A tyrosine flanked by hydrophobic residues marked the site on phenol hydroxylase from Gammaproteobacteria: it lay in a strand whose backbone was open to hydrogen bonding with an antibody loop. The binder was an antibody Fv, and each variant was compared with the best design so far, the incumbent. All structures and binding effects came from computation, and none from experiment.

Target sequence: MGQRQTHDCYVHVTNRRADGFVEFDFSFGDADLYIEMILPEAAFEEFCTHNDAARISPEQAARWEAERQKWREGGL

Starting design: VH: EVQLVESGGGLVQPGGSLRLSCAASGFDELFLILHWVRQAPGKGLEWVAYIFARADMTDYADSVKGRFTISADTSKNTAYLQMNSLRAEDTAVYYCARGKAEPRGRITLYFDYWGQGTLVTVSS VL: DIQMTQSPSSLSASVGDRVTITCRASQDLGFFRAWYQQKPGKAPKLLIYSRHKLDSGVPSRFSGSGSGTDFTLTISSLQPEDFATYYCQQLIFFKTTFGQGTKVEIK

Co-folded model of the target and the binder:
Amino acid sequence: MGQRQTHDCYVHVTNRRADGFVEFDFSFGDADLYIEMILPEAAFEEFCTHNDAARISPEQAARWEAERQKWREGGL
Amino acid sequence: EVQLVESGGGLVQPGGSLRLSCAASGFDELFLILHWVRQAPGKGLEWVAYIFARADMTDYADSVKGRFTISADTSKNTAYLQMNSLRAEDTAVYYCARGKAEPRGRITLYFDYWGQGTLVTVSS
Amino acid sequence: DIQMTQSPSSLSASVGDRVTITCRASQDLGFFRAWYQQKPGKAPKLLIYSRHKLDSGVPSRFSGSGSGTDFTLTISSLQPEDFATYYCQQLIFFKTTFGQGTKVEIK
Repeated sequence: MGQRQTHDCYVHVTNRRADGFVEFDFSFGDADLYIEMILPEAAFEEFCTHNDAARISPEQAARWEAERQKWREGGL
Repeated sequence: EVQLVESGGGLVQPGGSLRLSCAASGFDELFLILHWVRQAPGKGLEWVAYIFARADMTDYADSVKGRFTISADTSKNTAYLQMNSLRAEDTAVYYCARGKAEPRGRITLYFDYWGQGTLVTVSS
Repeated sequence: DIQMTQSPSSLSASVGDRVTITCRASQDLGFFRAWYQQKPGKAPKLLIYSRHKLDSGVPSRFSGSGSGTDFTLTISSLQPEDFATYYCQQLIFFKTTFGQGTKVEIK
């Protein structure tokens, strides 16, 4: 089946770790809302296939990265 | 504003069944992700199950897999835990929990919101 | 499977003491870590998330630190309201694992 057009599932990989984990952001519906996630590579592939997830637009990726930078810099 | 209310606990015999409910309000329905966490009397916290209904995702702790089923009705913003083949070691306070959704941004997966808990006692 | 070892299981301390609780995880998941406080008869309350960030309304005497598989919760000057049980947490794929808890008691 094609993408879930009414909800527009999106992912943005932020880190592929040497130990086999993938860190990524996931959005379901509104691309301005996202969940930070981590999965082993095989589970990440299943997650993306199951949800028919697409990569976010470059504009959204930049917005998510700016928000992530704020969050990490706002630590102690 | 943000509330989680558990219900359905009670006294049940070993081998019996119960269905718990967790009604959520004040949350964004698009990211209805709910967990069940239990705590046996005098013991620590034990994660039980989660559901992310929008992504058709569930999983369970090994101790309950095959006996418990989590489900959700997203139109009612409610998750359910069907508990079958109950054992004495399932006796616990059952909490539902969920992370806070930040407007126009990140959803945290840490349990900032907890219900009051509902007691399940499995005893003859 | 993520396994969590929390230490100590209990400790006694006086108001004003510096208290440190340690958690060791079987895998390094970086910022997918949290600390919770629980008082008798109450649901747990989030203190620290994403390794070191304080939840809203949590006093600055609480701090989180650590790297790799070890991480700590520190209370710099223990207050009467801090006597409680503390749990560490690690999360992967919405699954979560709690440490077994540390009970902080008045001496």

Binder residues carry the prefix VH or VL and are numbered sequentially along each chain; unprefixed residues belong to the target. In the starting model, CDR-H3 paired with the backbone of that tyrosine, Y34. The other VH loops met F26, F28, L33, I35 and the helical F47, while VL covered F21 and the strand from E36 to P40.

## Variant 1: VH R54S and VH L109E

VH R54 in CDR-H2 rested against F28, and VH L109 in CDR-H3 against I35. Replacing them with serine and glutamate left predicted affinity about the same, and the starting design remained the incumbent. The variant could not be placed reliably on the target, so its contacts offered no explanation.

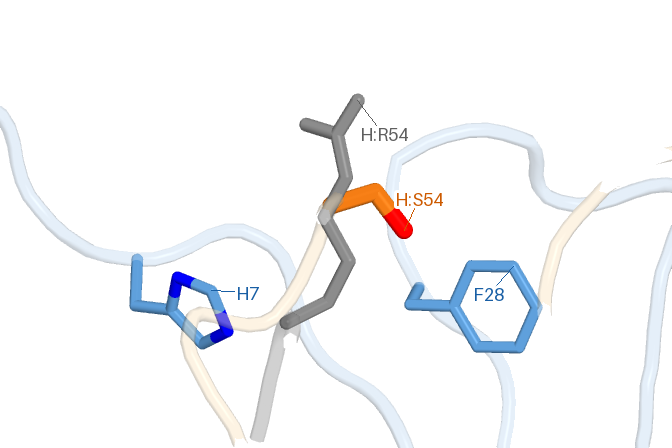
VH R54S near H7 and F28, with the old side chain in gray, the new one in orange and target residues in blue. Dashes in these pictures mark polar contacts in a single prediction; the text follows the consensus of the predictions, so the two can differ.

## Variant 2: VH R104M and VL Q27I

Methionine replaced VH R104, which grazed D32 from CDR-H3, and isoleucine replaced VL Q27, which lay against F21 from CDR-L1. Computed binding hardly moved, and neither was kept. VH M104 reached E67, and VL I27 still met F21, but VL L29 lost its contact with that ring. The gain and loss may have offset each other.

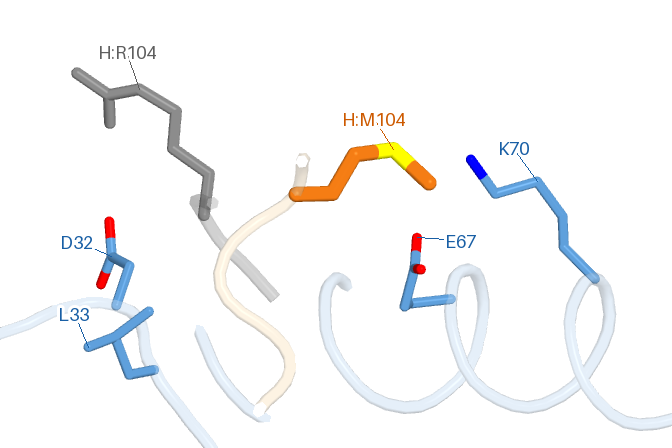
VH R104M with D32, L33, E67 and K70.

## Variant 3: VH R106M and VL F31E

VH R106 in CDR-H3 lay across Y34 and E36, while VL F31 in CDR-L1 touched E23 and R72. With methionine and glutamate in their places, the variant matched the incumbent in silico and was set aside. VH M106 retained both partners and added W71, and VL E31 formed a salt bridge with R72. Further contacts appeared nearby, so a busier interface did not necessarily mean higher predicted affinity.

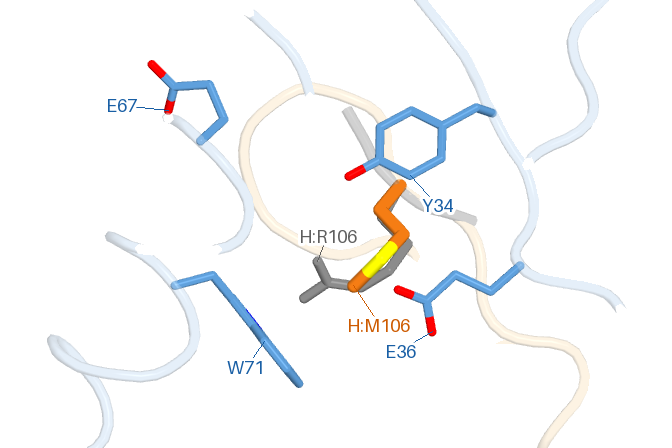
VH R106M among Y34, E36, E67 and W71.

## Variant 4: VH A55S and VH G105Y

Serine replaced VH A55, which only brushed N51 from CDR-H2, and tyrosine replaced VH G105, whose backbone was hydrogen-bonded to that of Y34. Predicted affinity was essentially unchanged, and the incumbent stood. The modelled binding arrangement was too uncertain to show whether the bond to Y34 survived.

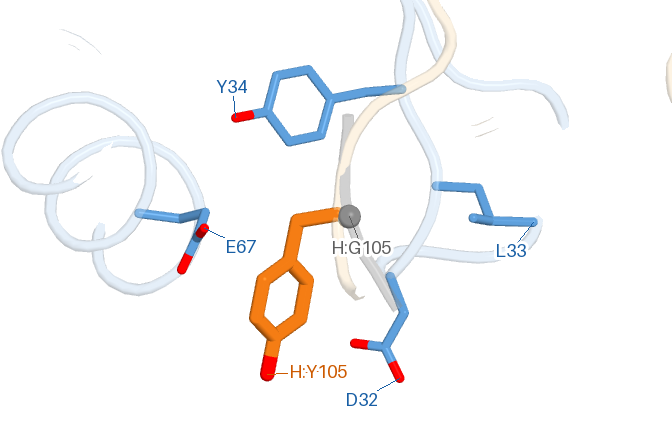
VH G105Y beside D32, L33, Y34 and E67.

## Variant 5: VL F93G

VL F93 in CDR-L3, whose ring leaned on L39, was reduced to glycine. Predicted affinity rose sharply, and the variant became the incumbent. VL G93 formed a backbone-to-backbone hydrogen bond with I38, VL I92 took up contact with L39, and VL F32 gained E23. Removing the ring probably let the loop approach the strand closely enough to pair with it, perhaps helped by the wider range of backbone angles open to glycine.

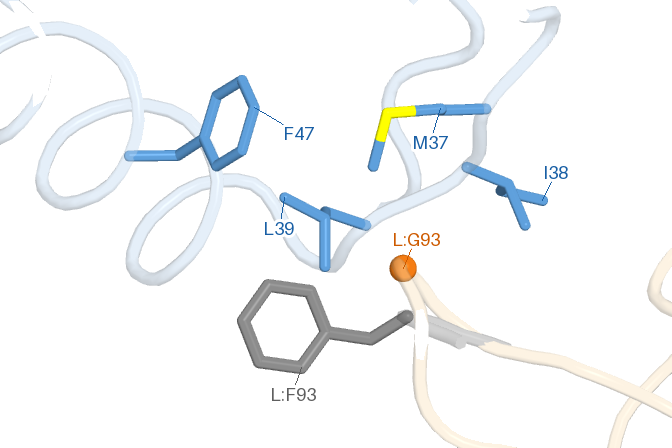
VL F93G with M37, I38, L39 and F47.

## Variant 6: VH I107L and VL I92E

VH I107 bonded to the Y34 backbone and touched I35, and VL I92 contacted F21 and L39. Their substitution by leucine and glutamate made no clear difference to computed binding and was not carried forward. VH L107 preserved both interactions, as might be expected of a similar aliphatic residue. VL E92 shifted to P40, while VL L29 reached I38 and VH R104 formed a salt bridge with E67, possibly compensating for the lost hydrophobic contacts.

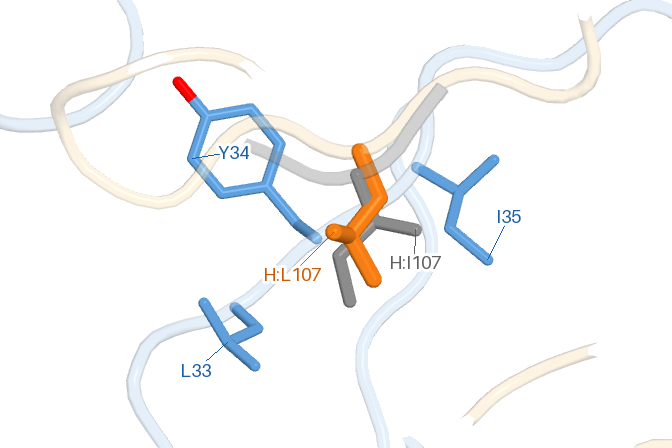
VH I107L alongside L33, Y34 and I35.

## Variant 7: VH R104S and VL I92L

In the incumbent, VH R104 touched E67 but also sat near the positive charge of K70, and VL I92 still met F21 and L39. The variant with serine and leucine at these positions was predicted to bind more tightly and became the new incumbent. VH S104 only skimmed D32, Y34 and E67; VL L92 lay against F21 and P40, and VL L29 gained I38.

Relief of charge repulsion or a better hydrophobic fit could have contributed. Neither substitution was tested alone, however, and removing the same charge in variant 2 had brought no gain.

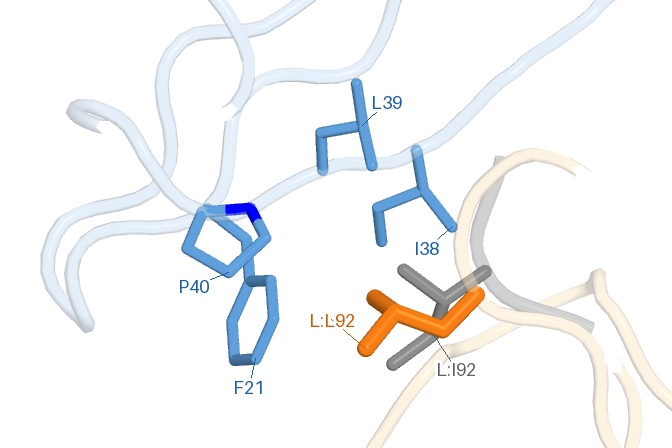
VL I92L with F21, I38, L39 and P40.

## Variant 8: VH R54N

VH R54, still resting on F28, was changed to asparagine. Predicted affinity held steady, so arginine was retained. VH N54 also contacted F28, while VH I107 gained L33 and VL L29 lost I38. The position appeared to need neither the length nor the charge of arginine.

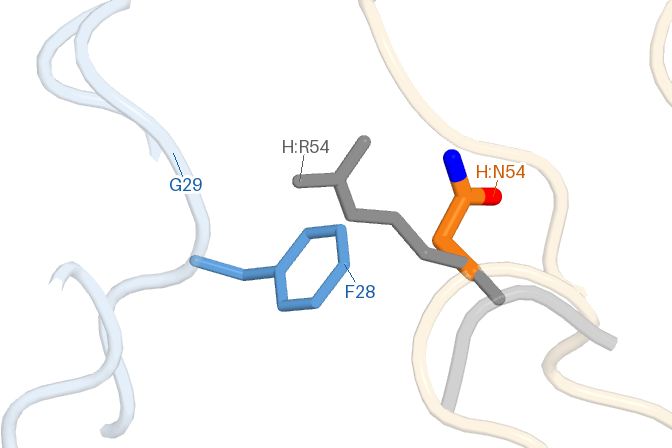
VH R54N next to F28 and G29.

## Variant 9: VL L92R and VL G93K

Arginine replaced VL L92, the partner of F21 and P40, and lysine replaced VL G93, which paired with the I38 backbone. Computed binding went down steeply, and the variant was discarded. No dependable model of the complex emerged. Long, charged side chains plausibly suited this hydrophobic stretch poorly and obstructed the close approach of the loop, though their separate effects were unknown.

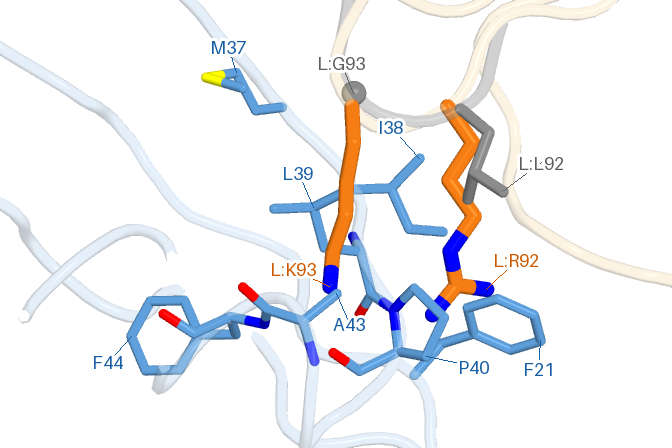
VL L92R and VL G93K laid onto the earlier design's pose, near F21, M37, I38, L39 and P40.

## Variant 10: VH F52V and VL F32Y

VH F52 in CDR-H2 spanned F26, F28 and I35, and VL F32 in CDR-L1 contacted E23, E36, M37 and I38. With valine and tyrosine substituted, the design underperformed in silico, and both phenylalanines stayed. VH V52 reached only F28, although VH I33, VH A55 and VH M57 picked up contacts in the same patch. VL Y32 kept its predecessor's partners. Poorer filling by valine was a likely cause, but a cost from the added tyrosine hydroxyl could not be excluded.

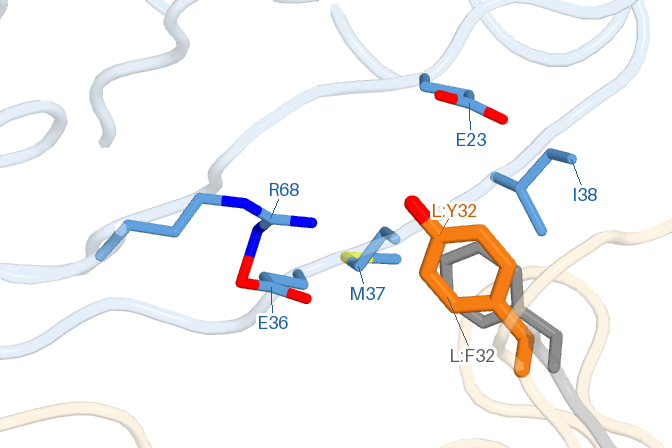
VL F32Y among E23, E36, M37, I38 and R68.

## Variant 11: VL D28F and VL L92M

VL D28 in CDR-L1, which made a backbone hydrogen bond to R17, became phenylalanine, and VL L92, against F21 and P40, became methionine. The variant was predicted to bind about as tightly as the incumbent and did not replace it. VL F28 kept the bond and also lay against R17, and VL M92 added L39. Both positions seemed to tolerate these changes, perhaps because one bonded through its backbone and the other remained hydrophobic.

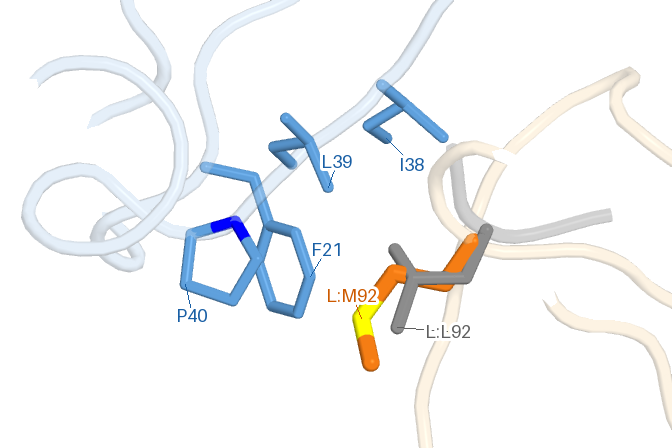
VL L92M beside F21, I38, L39 and P40.

## Variant 12: VH A55I and VH R106K

Isoleucine replaced VH A55, which by then made a backbone hydrogen bond to H50. Lysine replaced VH R106, which lay along Y34 and formed a salt bridge with E36. Predicted affinity increased, and both substitutions entered the incumbent.

VH I55 kept the H50 bond and added contacts with F26 and N51, VH K106 reproduced the interactions of arginine, and VL L92 gained I38. The contacts suggested that isoleucine filled space between strand and helix, but no variant isolated it from the lysine.

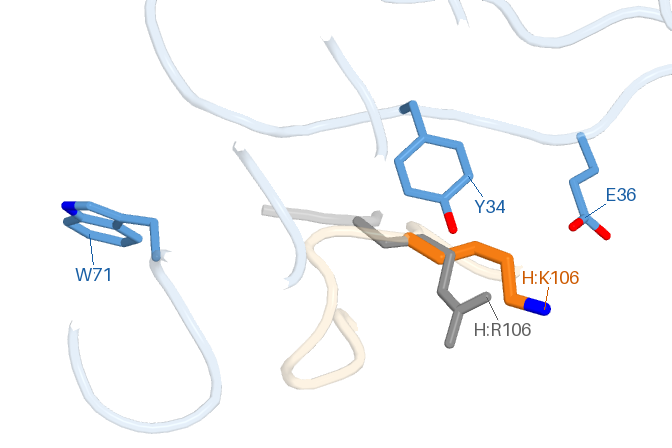
VH R106K with Y34, E36 and W71.

## Variant 13: VL F94E

VL F94 in CDR-L3 sat among I35, M37 and F47. When it became glutamate, predicted affinity fell markedly, and the incumbent was kept. VL E94 still touched M37 and F47 but lost I35. Despite some new contacts elsewhere, H50 lost its hydrogen bonds with VH I55 and VH D56 and its contact with VH M57. A carboxylate was probably costly to bury in this nonpolar patch, and the disturbance appeared to spread to CDR-H2.

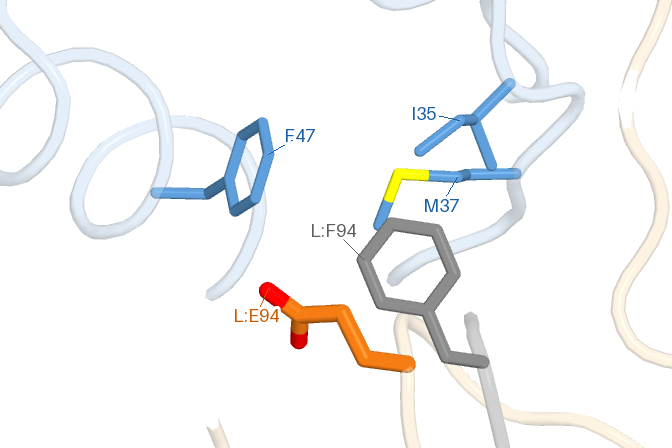
VL F94E facing I35, M37 and F47.

## Variant 14: VL L92P and VL F94W

Proline replaced VL L92, which contacted F21, I38 and P40, and tryptophan replaced VL F94 against I35, M37 and F47. This variant was predicted to bind far more weakly and was dropped. VL W94 kept the same partners, whereas VL P92 made only glancing contact with I38 and L39. Proline may have given up hydrophobic contact and constrained the backbone beside VL G93, although the larger indole could also have fitted poorly.

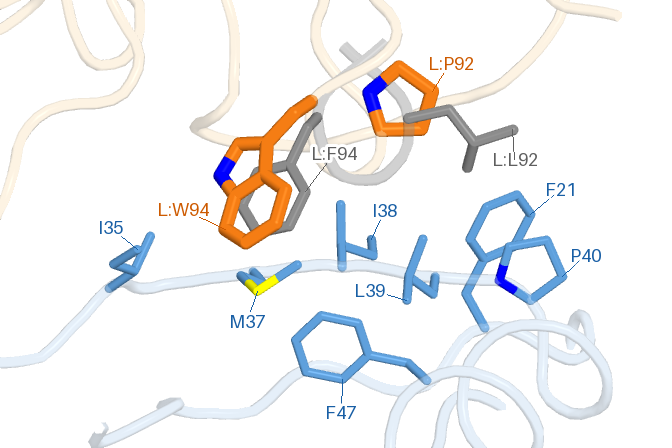
VL L92P and VL F94W with F21, I35, M37, I38, L39, P40 and F47.

## Variant 15: VL D55Q and VL T96S

Neither VL D55 in CDR-L2 nor VL T96 in CDR-L3 touched the target consistently. Changing them to glutamine and serine left computed binding level, and the incumbent stood. The new residues likewise made no lasting contact, which probably explained the result, although VL L92 lost I38.

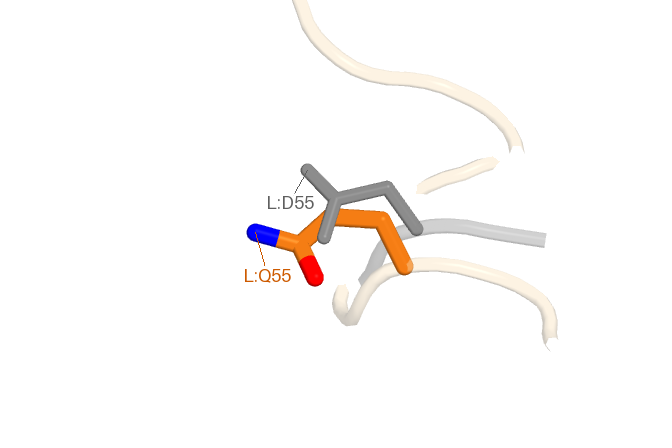
VL D55Q, with no target residue close enough to be drawn.

## The resulting design and the preferences of the site

The best design was variant 12, which carried VH A55I, VH R104S, VH R106K, VL I92L and VL F93G. It was predicted to bind far more tightly than the starting design, and its interface was modelled with moderate confidence.

Final design: VH: EVQLVESGGGLVQPGGSLRLSCAASGFDELFLILHWVRQAPGKGLEWVAYIFARIDMTDYADSVKGRFTISADTSKNTAYLQMNSLRAEDTAVYYCARGKAEPSGKITLYFDYWGQGTLVTVSS VL: DIQMTQSPSSLSASVGDRVTITCRASQDLGFFRAWYQQKPGKAPKLLIYSRHKLDSGVPSRFSGSGSGTDFTLTISSLQPEDFATYYCQQLLGFKTTFGQGTKVEIK

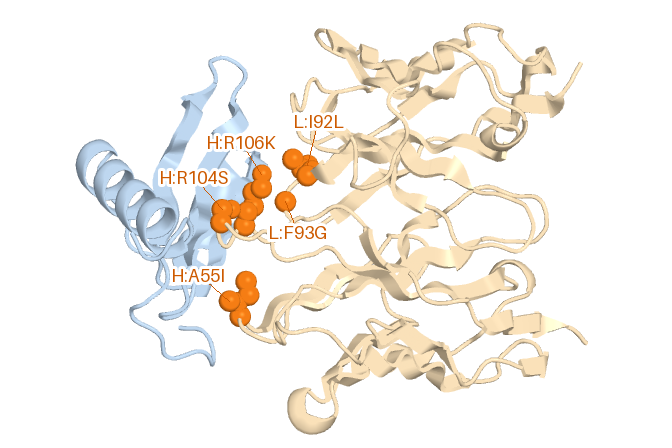
The final complex, with the target in pale blue, the binder in pale orange and side chains that differ from the start as orange spheres.

The predictions favored a binder that paired with the target's strand backbone, at Y34 through VH G105 and VH I107 and at I38 through VL G93. Glycine at VL 93 gave the only gain traceable to a single substitution. Around these bonds, the favored side chains were hydrophobic: phenylalanine at VL 94 against I35, M37 and F47 and, on the evidence of paired substitutions, leucine or methionine at VL 92, isoleucine at VH 55, and phenylalanine at VH 52 and VL 32. The best design also had a small neutral residue at VH 104, lysine at VH 106 opposite E36, and backbone hydrogen bonds to R17 and H50.

The predictions disfavored glutamate at VL 94, basic residues together at VL 92 and VL 93, proline at VL 92 combined with tryptophan at VL 94, and valine at VH 52 combined with tyrosine at VL 32. Charge was not always penalized, since a variant with glutamate at VL 92 held level, and VH 54 accepted smaller polar residues. Every large change in predicted affinity involved VL 92 to VL 94, where the site favored a glycine flanked by hydrophobic side chains.